How does an antibody hold a protein surface where nonpolar side chains lie among acidic ones? Covering the former frees them from water, while covering a carboxylate is costly unless it finds a polar partner. This is the problem posed by a largely helical site on the ubiquitin-like domain of ubiquitin carboxyl-terminal hydrolase 6 from Arabidopsis thaliana.

The target sequence: PTVSVKWQKKVLDGIEIDVSLPPYVFKAQLYDLTGVPPERQKIMVKGGLLKDDGDWAAIGVKDGQKLMMMGTADEI

The starting antibody Fv: VH: QVQLQESGPGLVKPSQTLSLTCSFSGFSPSTSSITIGWIRQPSGKGLEWLAHIFWKDKKLYNPSLKSRLTISKDTSKNQVSLKITSVTAADTAVYFCAHLNVKYRSFDYWGQGTLVTVSS VL: DIQMTQSTSSLSASVGDRVTITCRASQSIDKRLNWYQQKPGKAVKLLIYYASTLQSGVPSRFSGSGSGTDYTLTISSLQQEDFATYFCQQDYSILPTFGQGTKLEIK

Computed backbone of the complex, before any changes:
């Protein structure tokens, strides 16, 4: 599915989630886009914060869903 | 079976650009999950991660070397390349490419490495 | 940066010995620790991931343990083919870092 991610005042559209891969890969993608390391990314999904080794099937992310991310970007 | 092999110039002069290629095979025909990284080992020293590239062309670099590194892929040739600019003797090392298993976060398959010497 | 320290750079042991190699992280890494074996002239081999999970095809004499900052690799009965250098690596950060290695020499 494709989602949007709101981080601070920015909206990152068209982020594709490959549900066959762990959420860690999604967080790495967001790191590339935002500079926020995966270990500092706080993303609320069904059941709480998105875990790096979580199961996308249990989370149930839908196409077009809007997600929010909190986290501080790397300065380096 | 999964195989990775590095190729490089062997000898590079200071201030030049070092170009390395990783050729890989034996993965699933789908390339959507393949992540290849580069790790180097200077003589008598430990391993230093340099960069990796996700199959969706997302890239990560070692921050201490980022300004000198470029990683890229050629999916038609099953190759990943690394360039290091402005080399010095400190870049003399054995260079490895390795597959990063994103599920387990480990480098589960490695090439045998290629020695690059930076010398006048 | 998460620094990984292997306090012993070289270790000598005999075939049949129990050998323990240690690795310390500069911060807690929640068992996000992998072990690798490097033999001269051969590709690096993954032994253990997530601190204690044995990679497929790795002999059961290898085991890993630890939590927080302190991790160990144990070889329960050393074999001639275990002469190698062993590295730990953290995957807690997306930016992986390695220990400097422990060279195991067989007497």

Binder residues carry H: for the heavy chain or L: for the light chain, and target residues have no prefix. Numbering is sequential along each chain and follows no antibody scheme. All structures and binding changes come from a model's assessment of each interface, so they are computed rather than measured. Each variant is made from, and compared with, the best design so far, called the reference.

Q: What does L:L95I, in CDR-L3, do to the starting design?

A: The variant ranks about the same, and the start remains the reference. The leucine has no consistent target contact, and the isoleucine only grazes Y31. The binder shifts, bringing H:W55 against L21, H:V102 against P22 and L:Y92 against E39, but these added contacts yield no clear advantage.

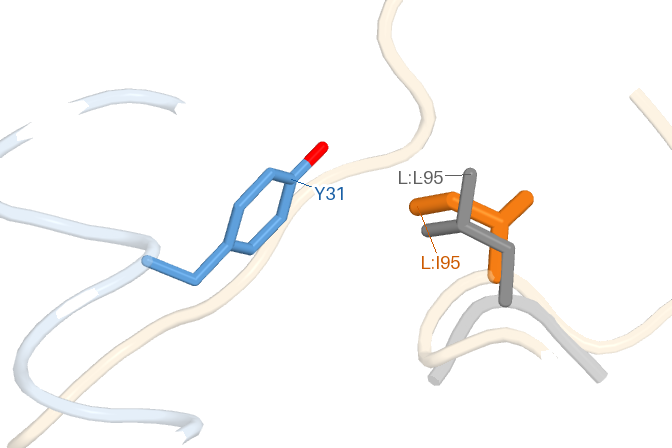
L:L95I is shown near Y31, with the old side chain in gray, the new one in orange and the target in blue. The close-ups each come from a single predicted structure, whose polar contacts are dashed; the description keeps to bonds found in a majority of the models.

Q: How does H:R105L, in CDR-H3, compare?

A: It ranks worse and is set aside. The arginine lies against Y24 and forms a salt bridge with D52. Leucine cannot pair with a carboxylate, which is a likely cause, although the variant's placement is too uncertain to show its contacts.

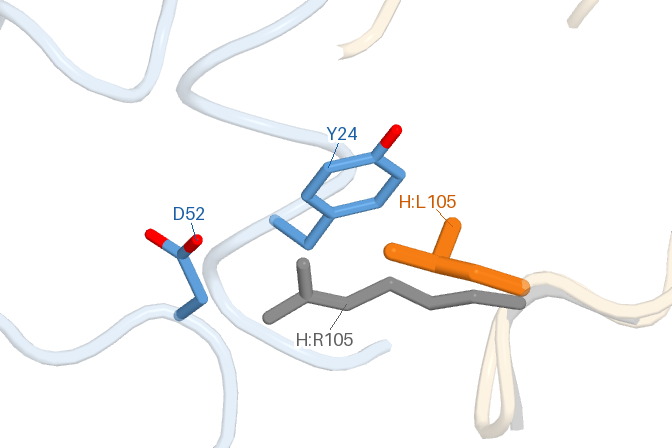
H:R105L is overlaid on the reference pose beside target residues Y24 and D52.

Q: What follows from L:I94D, in CDR-L3?

A: This substitution is expected to reduce affinity, so the isoleucine stays. It rests on the rings of Y31 and P38, where a charged aspartate would probably lose water without gaining a partner. That is an inference from the reference, since the model finds no reliable binding position for the variant.

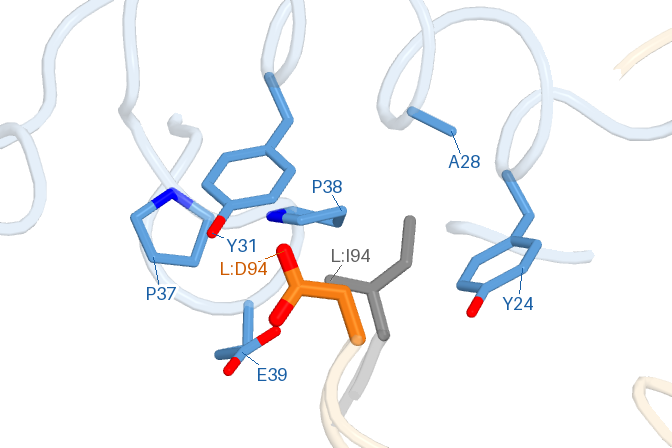
L:I94D is superimposed on the reference pose among target residues including Y24, A28, Y31 and P38.

Q: How does H:K103M, in CDR-H3, fare?

A: It is predicted to destabilize the complex and is dropped. The lysine contacts P22. Methionine offers a similarly flexible chain without the charge, but the variant cannot be placed with confidence, leaving the structural cause open.

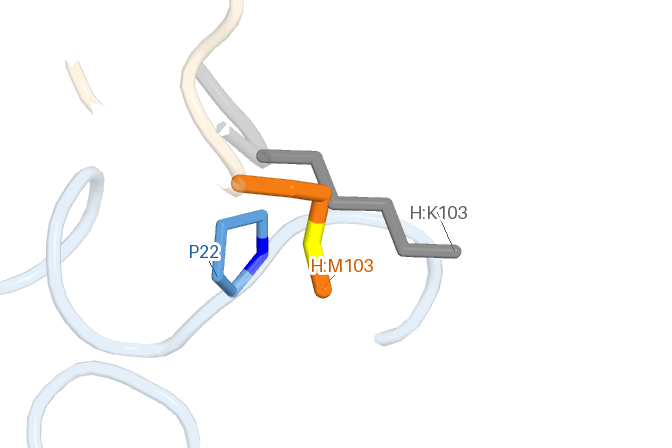
H:K103M is shown with target residue P22.

Q: What is the effect of H:K58L, in CDR-H2?

A: The variant ranks far better and becomes the reference. Where lysine packs against D32 without a salt bridge, leucine covers A28, Q29 and D32 along the target helix. The binder also shifts, and H:W55 comes to lie against E16, D18 and L21. A branched nonpolar side chain seems to suit this helix face, and part of the gain may come from the accompanying tryptophan contacts.

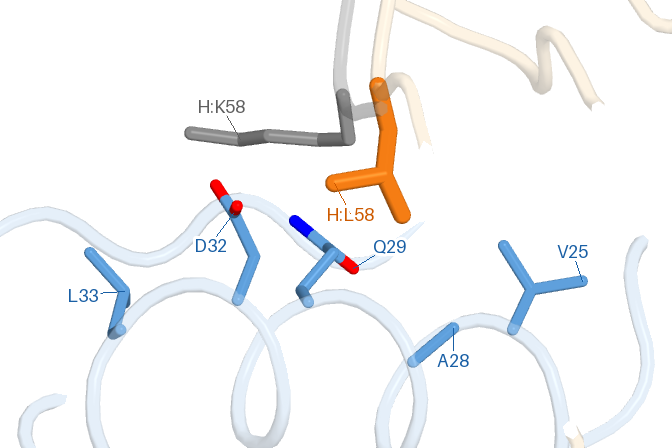
H:K58L appears beside target residues V25, A28, Q29, D32 and L33.

Q: Where does L:I94F rank against this reference?

A: It ranks far worse and is not kept. The isoleucine now sits among Y24, A28, Y31 and P38, and phenylalanine meets the same residues. The contacts alone do not explain the drop, though a large, rigid ring may fit this space poorly.

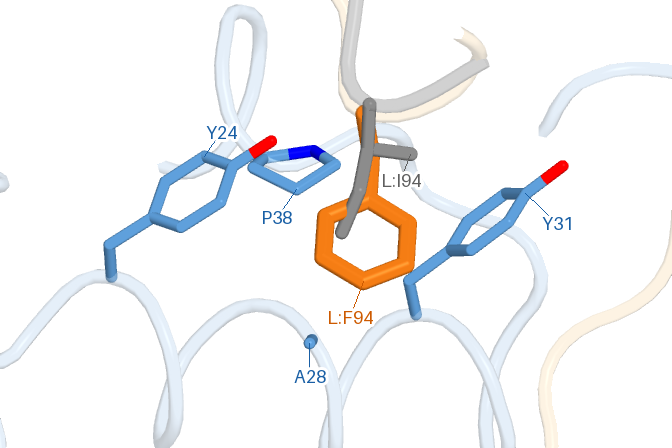
L:I94F is shown among target residues Y24, A28, Y31 and P38.

Q: What happens with H:K103W?

A: It is expected to enhance affinity and joins H:K58L in the reference. In the current pose lysine only brushes P22, whereas tryptophan packs against both L21 and P22. The broad indole plausibly covers this nonpolar stretch of loop more fully. The earlier methionine result, though from a different background, suggests that removing the charge is not enough.

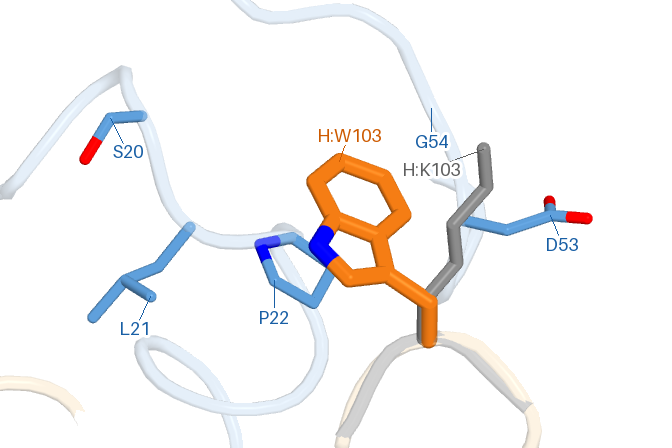
H:K103W is drawn with target residues S20, L21, P22, D53 and G54.

Q: And if that position takes isoleucine, in H:W103I?

A: The change is predicted to destabilize the complex greatly, so tryptophan is retained. Isoleucine keeps the contact with P22 but loses L21. Reach and a flat surface appear to matter here beyond hydrophobicity alone.

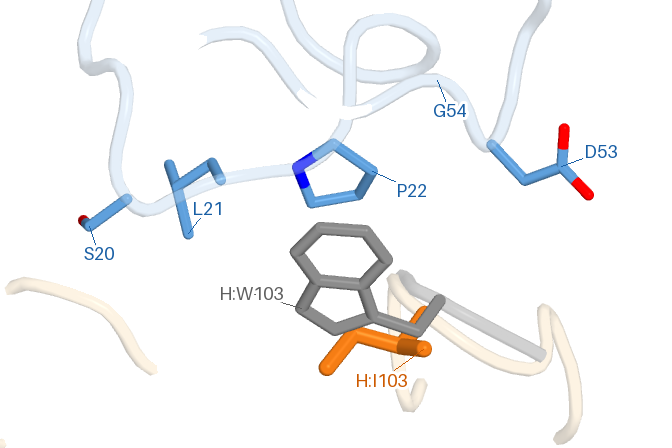
H:W103I is drawn with target residues S20, L21, P22, D53 and G54.

Q: What does H:L60K, in CDR-H2, bring?

A: A large reduction in affinity is expected, and the reference stands. The leucine leans on Y31. Lysine instead contacts A28, hydrogen bonds to its backbone and forms a salt bridge with D32, while H:W55 loses contact with E16. The new polar bonds probably fail to repay the lost packing and the cost of drawing a charge out of water.

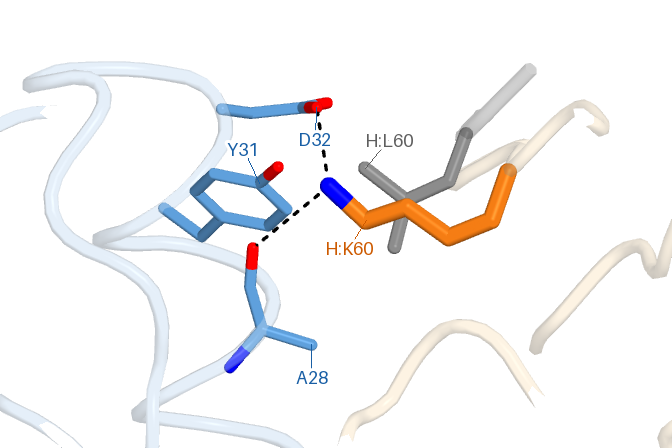
H:L60K is shown near target residues A28, Y31 and D32.

Q: How does the exchange of isomers in L:I94L turn out?

A: The variant ranks worse, and isoleucine is kept. Both side chains touch Y24, A28, Y31 and P38, so their partners do not account for the difference. Isoleucine branches closer to the backbone, and together with the phenylalanine result this suggests that the position is sensitive to shape.

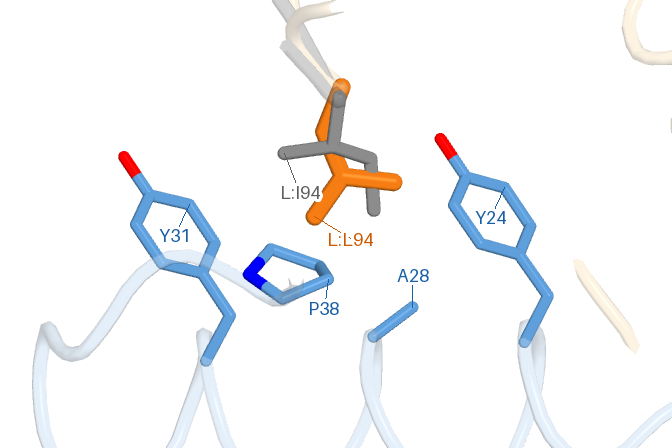
L:I94L appears among target residues Y24, A28, Y31 and P38.

Q: What comes of L:S93T, in CDR-L3?

A: Predicted affinity is essentially unchanged, and the serine stays. It makes only glancing contact with Y24 and E39, while threonine, with its extra methyl group, packs against E39. That closer approach apparently adds little.

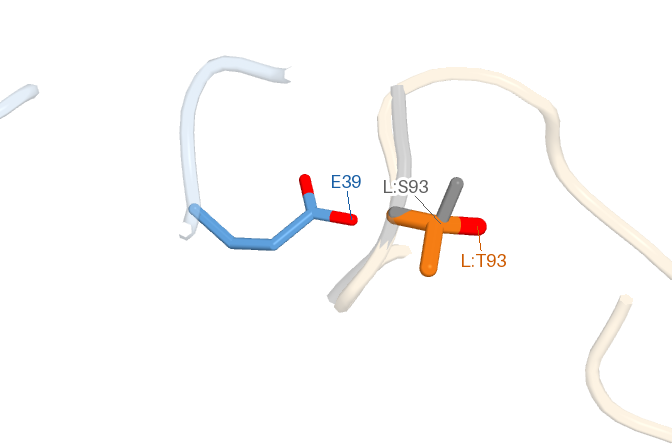
L:S93T is shown beside target residue E39.

Q: How does the complex respond to H:K56Y, in CDR-H2?

A: It is predicted to be destabilized, so the substitution is rejected. The lysine lies against E16 and forms a salt bridge with it. Tyrosine instead packs against D18 and hydrogen bonds to it, and neighbouring H:W55 loses E16, D18 and L21. The new bond seems a poor trade for the charge pair and the tryptophan's packing.

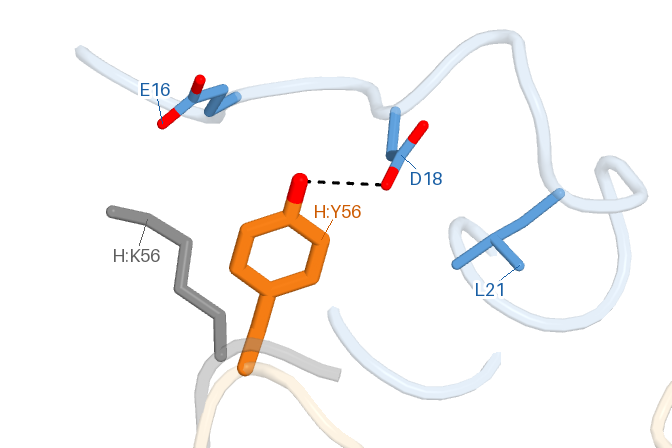
H:K56Y is drawn with target residues E16, D18 and L21.

Q: What is the result of H:R105N?

A: It ranks far worse, leaving arginine in place. Arginine contacts both Y24 and D52 and pairs with the D52 carboxylate, whereas the shorter, neutral asparagine retains only Y24. Since both a nonpolar and a polar replacement lose ground, a positive charge that reaches D52 is probably what counts.

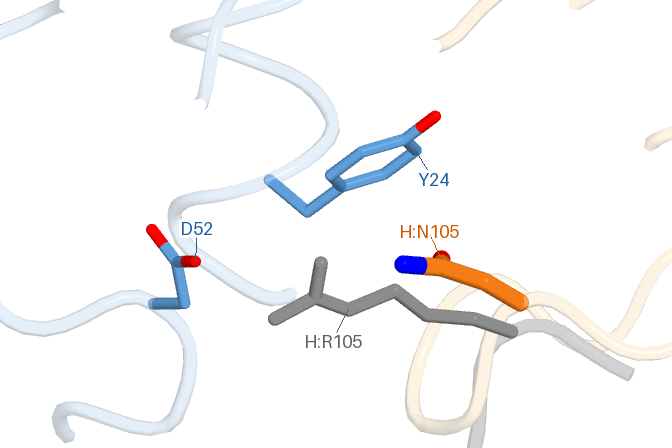
H:R105N is shown with target residues Y24 and D52.

Q: How does L:Y92Q, in CDR-L3, compare with the reference?

A: The two rank about level, and the reference is unchanged. Tyrosine rests against E39, which glutamine scarcely reaches. As at L:S93, the closeness of contact with this glutamate seems to matter little.

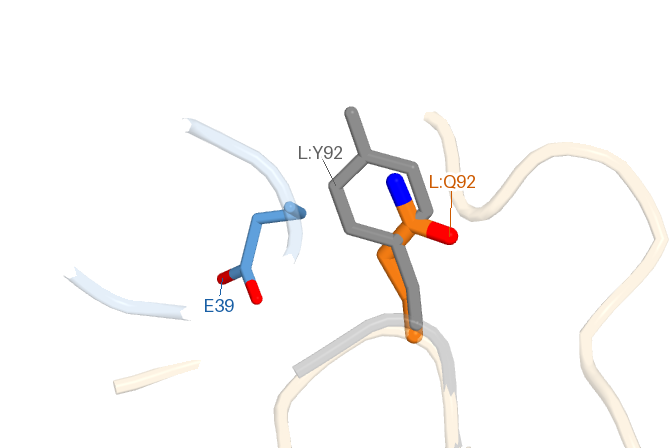
L:Y92Q appears next to target residue E39.

Q: What does H:K56N do?

A: It is expected to reduce affinity and is not carried forward. The salt bridge to E16 disappears, and asparagine merely skims Q29. Elsewhere, H:W55 loses E16 and L:I94 loses A28. Both replacements of this lysine give up the charge pair and disturb H:W55, suggesting that the lysine helps hold the loop against the target.

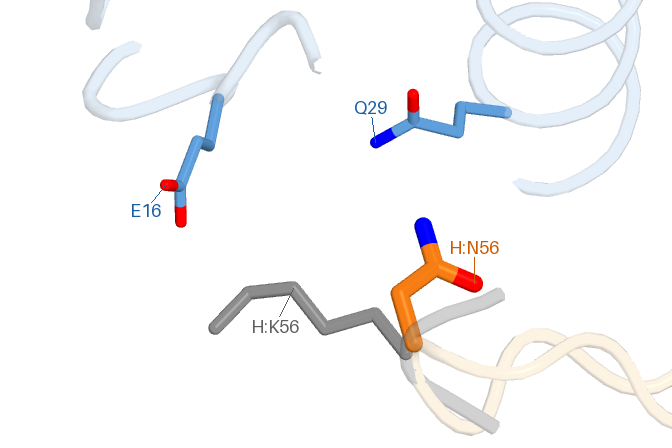
H:K56N is drawn with target residues E16 and Q29.

Q: What is the outcome of H:K59G, in CDR-H2?

A: It is predicted to stabilize the complex and enters the reference. Lysine and glycine alike make only marginal contact with D32, so the local contacts do not explain the gain. In CDR-H3, H:W103 adds a contact with D53. Glycine's backbone freedom may let the binder settle differently, but this is conjecture.

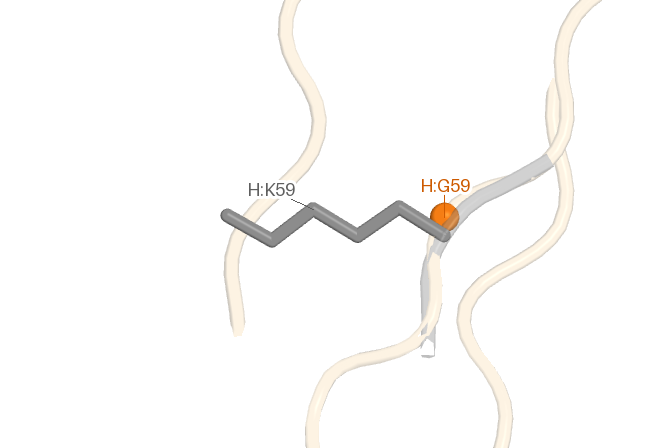
H:K59G is shown with no target residue close enough to be drawn.

The best design of the series is H:K58L+H:K59G+H:K103W. It ranks far better than the start, and its interface is predicted with confidence.

Its sequence: VH: QVQLQESGPGLVKPSQTLSLTCSFSGFSPSTSSITIGWIRQPSGKGLEWLAHIFWKDLGLYNPSLKSRLTISKDTSKNQVSLKITSVTAADTAVYFCAHLNVWYRSFDYWGQGTLVTVSS VL: DIQMTQSTSSLSASVGDRVTITCRASQSIDKRLNWYQQKPGKAVKLLIYYASTLQSGVPSRFSGSGSGTDYTLTISSLQQEDFATYFCQQDYSILPTFGQGTKLEIK

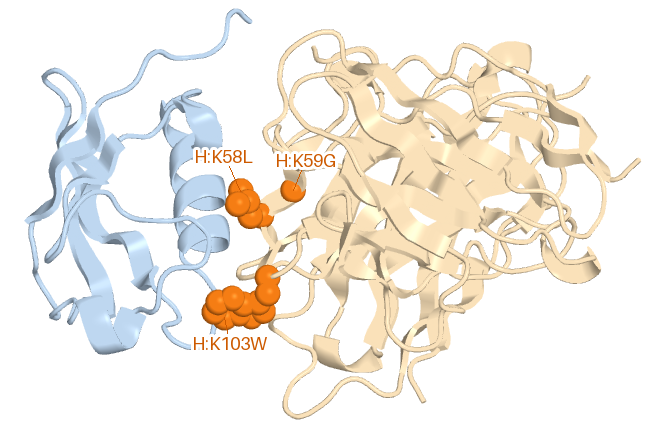
The whole final complex is shown with the target in pale blue, the binder in pale orange and the side chains that differ from the start as orange spheres.

The predictions favor a binder that covers this target's nonpolar surface with side chains of particular shapes. Leucine suits H:58 against A28, Q29 and D32, and also H:60 against Y31. Isoleucine suits L:94 among Y24, A28, Y31 and P38, and a broad tryptophan suits H:103 over L21 and P22. H:W55, spanning E16, I17, D18, L21 and Q29, and H:V102, on P22 and V25, add to the modelled packing, although neither is tested by substitution.

Positive charge is favored where H:K56 meets E16 and H:R105 meets D52. Glycine is preferred to lysine at H:59 for reasons that remain unclear, while L:92 and L:93 tolerate the substitutions tried.

The predictions argue against removing either salt bridge, putting aspartate, phenylalanine or even leucine at L:94, and using methionine or isoleucine at H:103. They also disfavor lysine at H:58 and H:60, where nonpolar packing ranks far better even with the acidic D32 close by.